# Mutating a minibinder against a GntR family transcriptional regulator

The starting design was a 66-residue minibinder that laid two helices across a largely helical surface of a GntR family transcriptional regulator.

Target sequence: MLGWNADRRRPPNGADTGMKGSLTVAEAMPETGNGRDEEARAENVYQLVLEGIVTGTYAQGMRLRERELSELYNVSRIPVREAIQRLEQDGFVATFPRRGAVVRQLTLTDVNELFDVRLCLETFAARMAATRVAEGSDGGRLEELMEASKAAIDDERTDDVALISAELHAEIVRLSGNRLLIESVKPLFGRMRWIFGLAHNRSNELQRDEHTELCNAILKGKPDLAYSLAYSHIELGREPVLAGLAETLEP

Starting binder: NKKALILEAKDLRKDIVKLEGMVGKVEARMKSEKASKRDPDIVKFLKANIKGIKARLKRVIKAINS

The predicted pose of the binder on its target:
Amino acid sequence: MLGWNADRRRPPNGADTGMKGSLTVAEAMPETGNGRDEEARAENVYQLVLEGIVTGTYAQGMRLRERELSELYNVSRIPVREAIQRLEQDGFVATFPRRGAVVRQLTLTDVNELFDVRLCLETFAARMAATRVAEGSDGGRLEELMEASKAAIDDERTDDVALISAELHAEIVRLSGNRLLIESVKPLFGRMRWIFGLAHNRSNELQRDEHTELCNAILKGKPDLAYSLAYSHIELGREPVLAGLAETLEP
Amino acid sequence: NKKALILEAKDLRKDIVKLEGMVGKVEARMKSEKASKRDPDIVKFLKANIKGIKARLKRVIKAINS
Repeated sequence: MLGWNADRRRPPNGADTGMKGSLTVAEAMPETGNGRDEEARAENVYQLVLEGIVTGTYAQGMRLRERELSELYNVSRIPVREAIQRLEQDGFVATFPRRGAVVRQLTLTDVNELFDVRLCLETFAARMAATRVAEGSDGGRLEELMEASKAAIDDERTDDVALISAELHAEIVRLSGNRLLIESVKPLFGRMRWIFGLAHNRSNELQRDEHTELCNAILKGKPDLAYSLAYSHIELGREPVLAGLAETLEP
Repeated sequence: NKKALILEAKDLRKDIVKLEGMVGKVEARMKSEKASKRDPDIVKFLKANIKGIKARLKRVIKAINS
């Protein structure tokens, strides 16, 4: 009945997630079969639990019980167990001998480390994306995400701003065309969504302008400019995110 | 050719202005209550990139005039 809630969490029409193709690998799978059904279900459970972590439905430190998830998502325990194992490998969940699976506790150190990795990878990705656009690659999805970001900020839709910001950065990586990079950073974008969703004290007008300048440099095919703007955008965002989390997260 | 070099020089000048504007934004934040200990490194990074673009512009202008 309320399936639109998941749809309403998406950006406005035309601003689908930058990782839409990557995140929908299970949706690109052929009609359901035996082993393929279980793998597809495990991927769906992974995404549903990740969404719950990112949105706060599954709070930090909350225990994730296989039976309860199996009943909630109407699947057997096998895909739930596989999804939890993947979430642990990706750093969203920790398992303990007696407590089972628990949503991890983020720290300010985790936030700083995320920004350090973003400096290395997203600046390179921005330069490559701009190069590919200059060579004729289609930047239309990036342009759509840029416009969705502006709208969400102007409308003061804080949760949408965090989601769209993470998706915009993921689309820059996808547009870089480097498949190893795209696959390697998928869990990092989940962390980015999680962290941005938790942070409340950010300058939306400066973020909007920074996203616009960076995206335009890529869309106009200017690699050296895109590189410089990506670096400054990431570093300008670091302290506001840390400040927004300083009272809720441990060092 | 000369026409392509003139267009390149125009684009490089626009990029320099844009990055100099960004330096100004960071320097304004440095003087505000929202200053970050990382702001000097951001300025240093941007200034190094502006210097590189200016050097490239100088080479393009020299090629136009040769």

On binder helix 1, Asp15 and Lys18 formed salt bridges with the target's Lys222 and Glu213, Leu19 rested on Leu225 and Ser228, and Arg29 hydrogen-bonded to the Leu236 backbone. On helix 2, Phe45 lay against the target's Tyr227, Ser228 and Tyr231, Leu46 touched Ser232, and Asn49 hydrogen-bonded to Ser228.

All structures and binding effects here are computational estimates, still to be confirmed by experiment. Each mutant was made from and compared with the best design so far, called the parent. Residues numbered above 66 belong to the target.

## 1. L19R/R29M/L46V

With L19R/R29M/L46V, predicted binding was greatly reduced, and the complex could not be modelled reliably. The mutations put a charge beside the target's Leu225, removed the side chain bonded to the Leu236 backbone, and shortened the one touching Ser232. Any of these could have contributed.

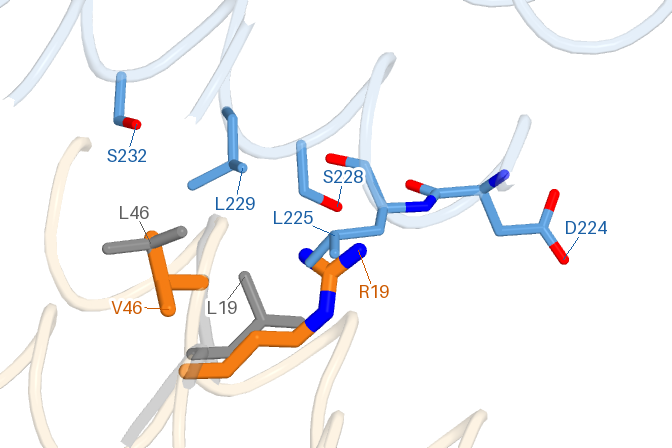
L19R and L46V overlaid on the parent's pose near Leu225, Ser228 and Ser232, with old side chains gray, new ones orange and target residues blue. Throughout, dashed lines are the polar contacts of just the one model drawn; only those that persist from model to model count as bonds in the text.

## 2. M22R

M22R improved predicted binding and became the parent. Met22 had only grazed the target's Leu229, Ser232 and Leu236. Arg22 formed a salt bridge with Glu213 and hydrogen bonds to Ser232 and the Leu229 backbone, suggesting that its branched, charged tip suited this cluster of acceptors. The binder's Lys18 lost its own bridge to Glu213, while Lys25 gained one to Glu210.

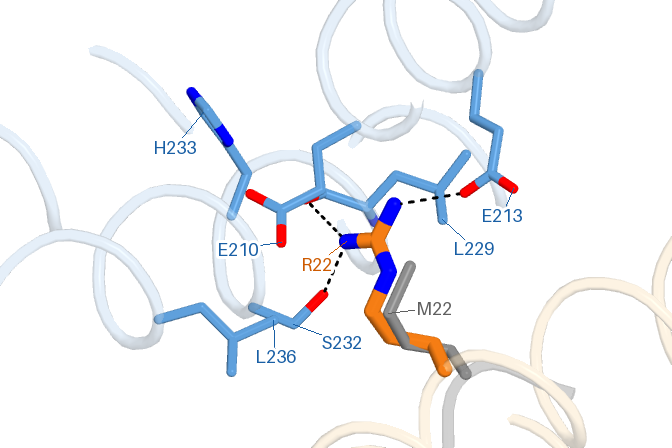
M22R beside the target's Glu213, Leu229 and Ser232.

## 3. L19K/R38M/L46I

Computed binding went down sharply for L19K/R38M/L46I, which had no trustworthy placement on the target. Met38 removed a positive charge from beside the target's Arg238, but Lys19 introduced one where leucine had touched Leu225 and Leu229. As in mutant 1, a charge at 19 came with a β-branched residue at 46, so their effects could not be separated.

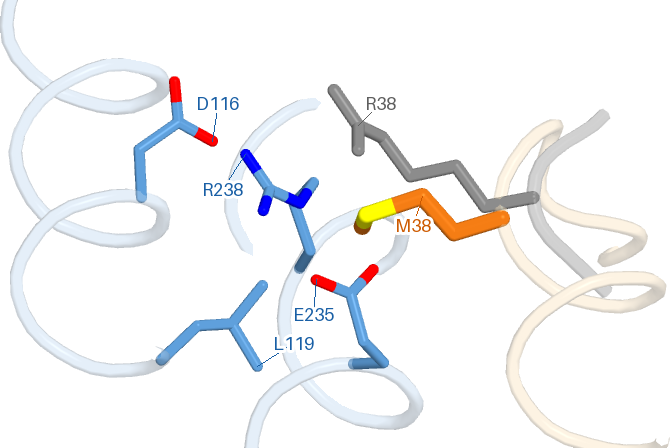
R38M superimposed on the parent's pose, near the target's Glu235 and Arg238.

## 4. R22K/K25R/F45L

R22K/K25R/F45L was expected to be a much weaker binder. Lys22 kept the Glu213 salt bridge but lacked arginine's hydrogen bonds to Ser232 and Leu229. Arg25 made no lasting contact where lysine had reached Glu210 and Leu236, and Leu45 kept both target tyrosines but lost Ser228. New salt bridges from binder Asp11 and Arg38 apparently did not compensate.

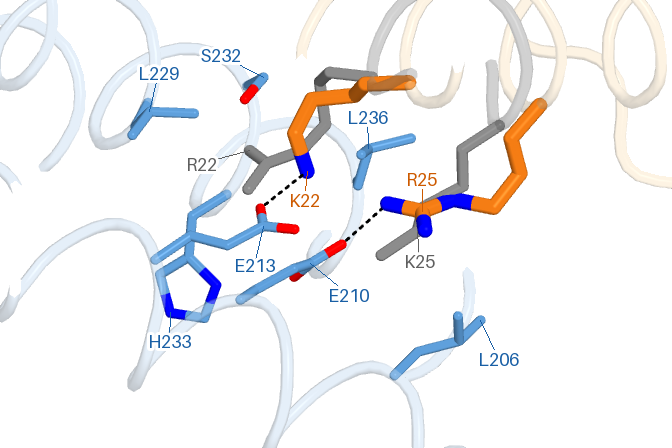
R22K and K25R near the target's Glu210, Glu213, Ser232 and Leu236.

## 5. D11M/D15N/R22S

Predicted affinity fell steeply with D11M/D15N/R22S, and the binding mode was left uncertain. Asp11 had hardly touched the target, but Asp15 and Arg22 had formed salt bridges with Lys222 and Glu213. Neutral asparagine and short serine could supply neither, a plausible reason for the drop.

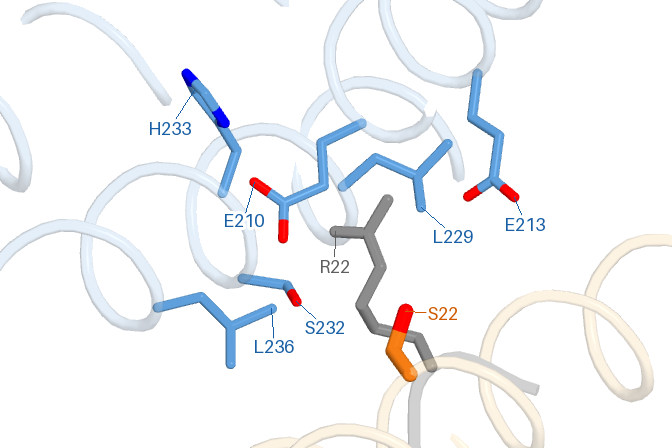
R22S with the target's Glu213, Leu229 and Ser232.

## 6. L46N

L46N on its own underperformed by a wide margin in silico. Asn46 replaced leucine's packing on the target's Ser232 with a hydrogen bond, and binder Leu19 lost contact with Leu229. Burying an amide carries a cost in lost hydration, so nonpolar bulk probably served this site better than one extra hydrogen bond.

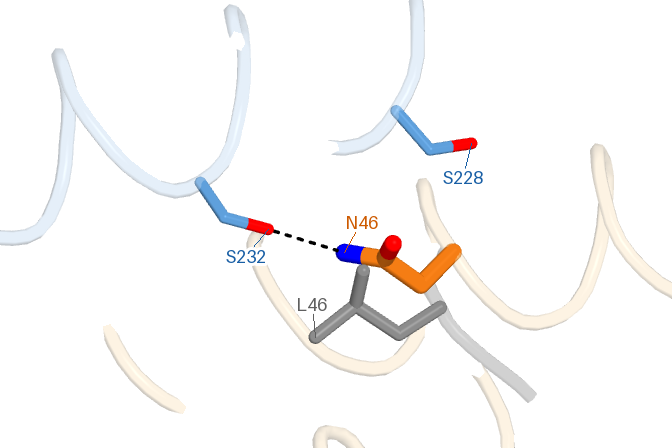
L46N next to the target's Ser228 and Ser232.

## 7. R38Y/F45W/N49A

For R38Y/F45W/N49A, predicted binding was strongly reduced and no dependable pose emerged. Tyr38 removed the charge near the target's Arg238, Trp45 enlarged the ring that had fitted against Tyr227 and Tyr231, and Ala49 gave up the side chain bonded to Ser228. Crowding or the missing hydrogen bond may have been responsible.

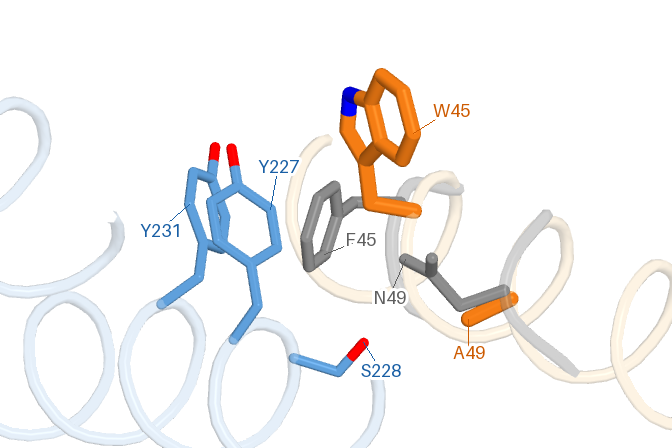
F45W and N49A laid over the parent's pose, beside the target's Tyr227, Ser228 and Tyr231.

## 8. R22K/S36T/F45L

R22K/S36T/F45L made computed binding go far down. Thr36 touched the target's Glu239 just as serine had. Lys22 again kept the Glu213 bridge without the hydrogen bonds, Leu45 again lost Ser228, and binder Lys25 parted from Glu210. The overlap with mutant 4 pointed to R22K, F45L or both.

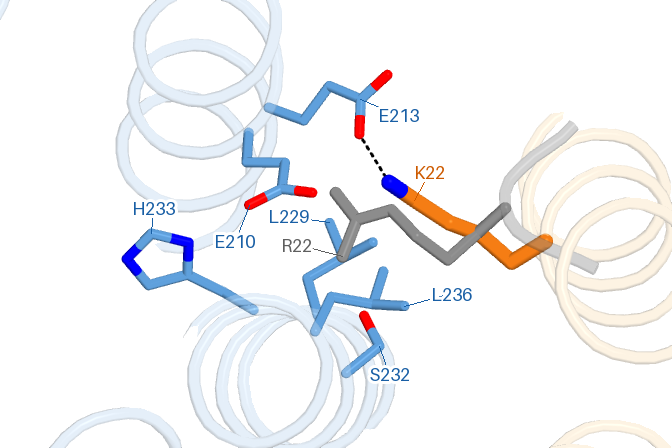
R22K facing the target's Glu213, Leu229 and Ser232.

## 9. D11L

Predicted affinity fell with D11L. Like aspartate, Leu11 only brushed the target's Lys222, so the contacts did not explain the result. Losing longer-range attraction to that lysine was one possibility.

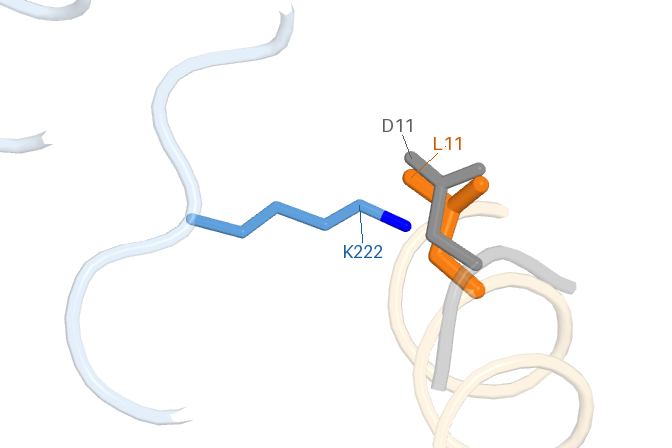
D11L near the target's Lys222.

## 10. R22M/K25E/E33S

R22M/K25E/E33S underperformed the parent in silico. Met22 leaned on the target's Leu229 but made none of arginine's polar bonds, consistent with undoing mutant 2. Glu25 lost lysine's contacts with Glu210 and Leu236, and may have been repelled by this acidic patch. Position 33 had no stable target contact before or after.

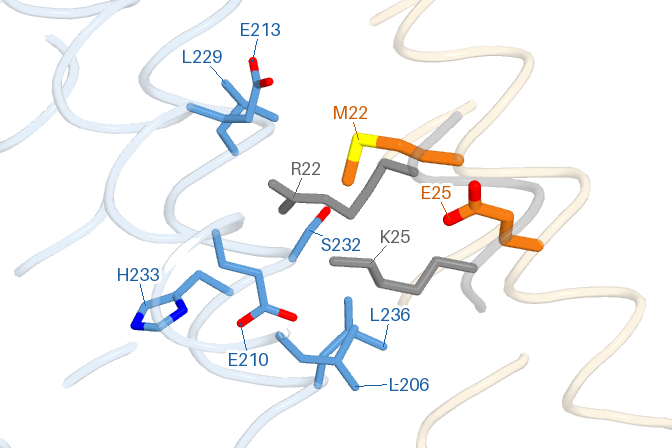
R22M and K25E near the target's Glu210, Glu213 and Leu229.

## 11. I53F

I53F was expected to be a stronger binder and was carried forward as the parent. Ile53 had made no consistent contact, whereas Phe53 packed against the target's Asp224 and Leu225. The larger ring likely bridged a gap and extended the interface, although binder Leu19 lost its contact with Leu229.

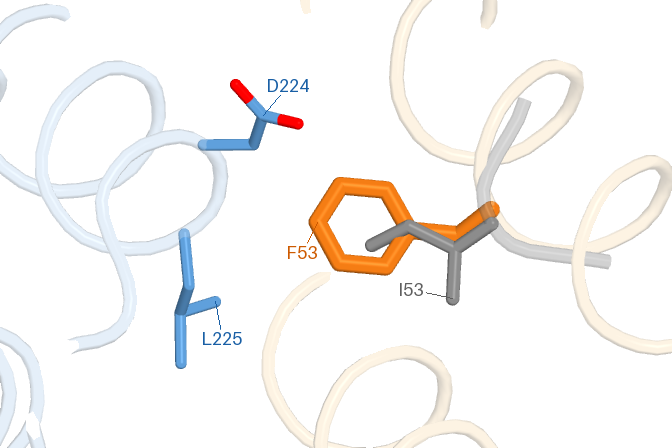
I53F beside the target's Asp224 and Leu225.

## 12. R38D

With R38D, computed binding went down. Arg38 had packed against the target's Arg238 despite their like charges. Asp38 formed a salt bridge with that arginine, but lost the packing and sat close to the negative Glu235. The reversal seemed to trade one repulsion for another while covering less surface.

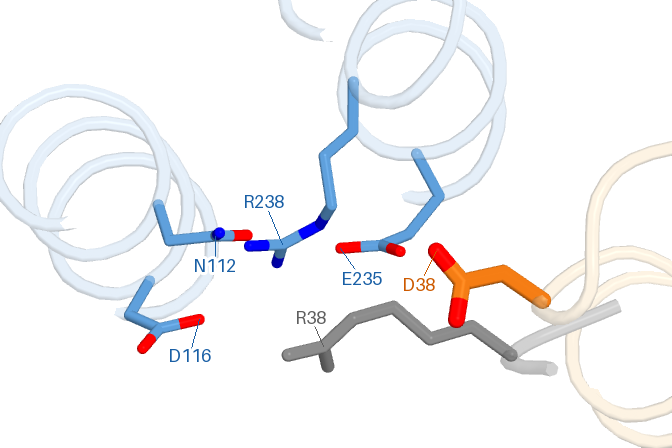
R38D with the target's Glu235 and Arg238.

## 13. K58A

K58A left predicted binding essentially unchanged, and the parent was retained. Neither lysine nor alanine engaged the target from this part of helix 2.

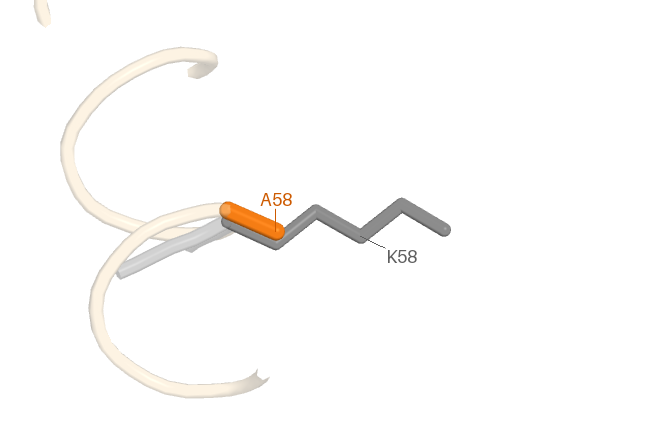
K58A, with no target residue close enough to draw.

## 14. K18V/E20R/S36T

Predicted affinity rose with K18V/E20R/S36T, making it the new parent. Val18 kept lysine's packing on the target's Glu213 and added Leu229, a natural partner for a nonpolar side chain. Position 20 stayed off the interface, and Thr36 preserved the Glu239 contact. Elsewhere, binder Arg22 reached Leu236, Lys37 touched Glu239 and Arg38 formed a salt bridge with Glu235, while Lys25 left Glu210 and Leu236. The gain could not be assigned to one mutation.

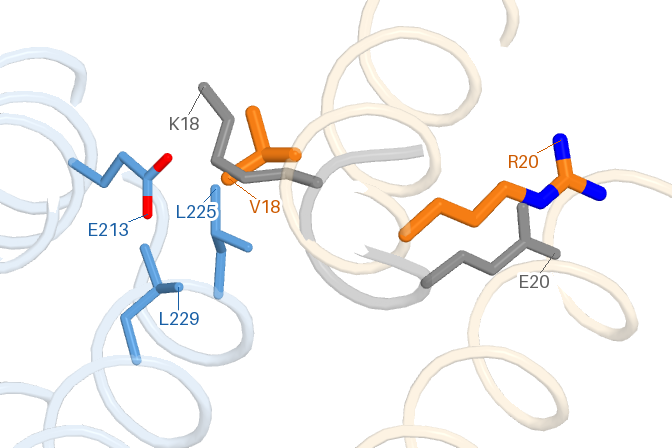
K18V and E20R, with the target's Glu213, Leu225 and Leu229.

## 15. V18K/L19M/R29M

V18K/L19M/R29M was expected to be a far weaker binder. Lys18 lost valine's packing on Glu213 and Leu229, and Met29 exchanged the Leu236 backbone hydrogen bond for contact with Leu206. Met19 kept Leu225 and added Ser228, while binder Arg22 slipped off Leu236. The losses along helix 1 probably outweighed the new contacts.

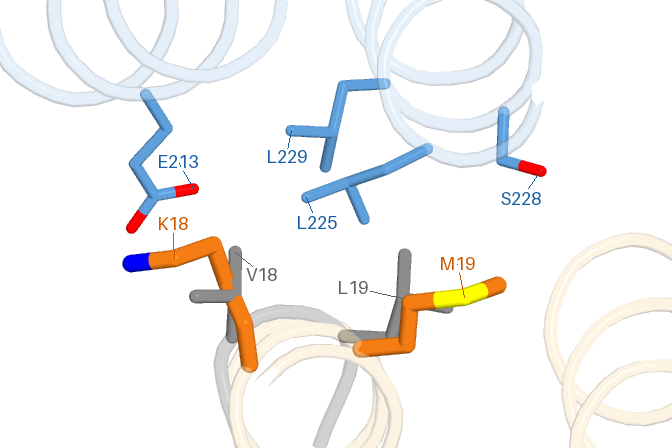
L19M and V18K near the target's Glu213, Leu225, Ser228 and Leu229.

## Final design

Mutant 14 was the best overall, carrying K18V/E20R/M22R/S36T/I53F. Its predicted binding was greatly improved over the start, and its interface was modelled with confidence.

Final binder: NKKALILEAKDLRKDIVVLRGRVGKVEARMKSEKATKRDPDIVKFLKANIKGFKARLKRVIKAINS

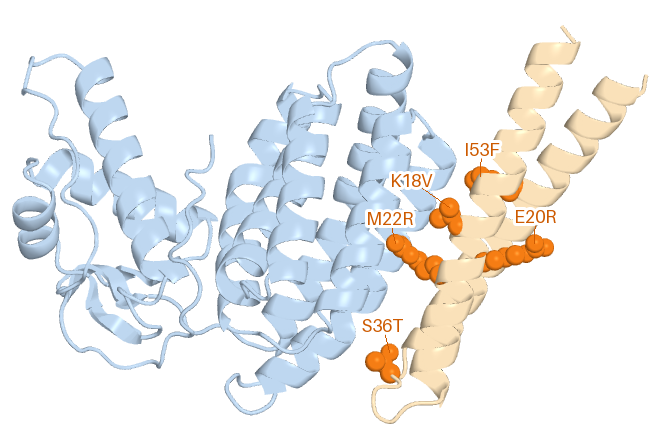
The final complex, with the target pale blue, the binder pale orange and side chains that differ from the start as orange spheres.

## What this target wants

The predictions favored arginine at binder position 22, linking the target's Glu213, Ser232 and Leu229 backbone, and phenylalanine at 53, covering Asp224 and Leu225. They also favored leucine over asparagine at 46, against Ser232. Single mutations supported each of these.

The evidence for other interface positions came from combined mutations. The best model used nonpolar Val18 and Leu19 over the target's Leu229 and Leu225, and aromatic Phe45 against Tyr227 and Tyr231. Around them, Asp15 paired with Lys222, Lys25 with Asp209, Arg29 with the Leu236 backbone, and Asn49 with Ser228.

The predictions argued against aspartate at 38, where arginine ultimately paired with Glu235 and Glu239, and against leucine at 11. Charges at 19, lysine or serine at 22, and replacements for Phe45 appeared only in combinations with much lower predicted binding, so they too warrant caution.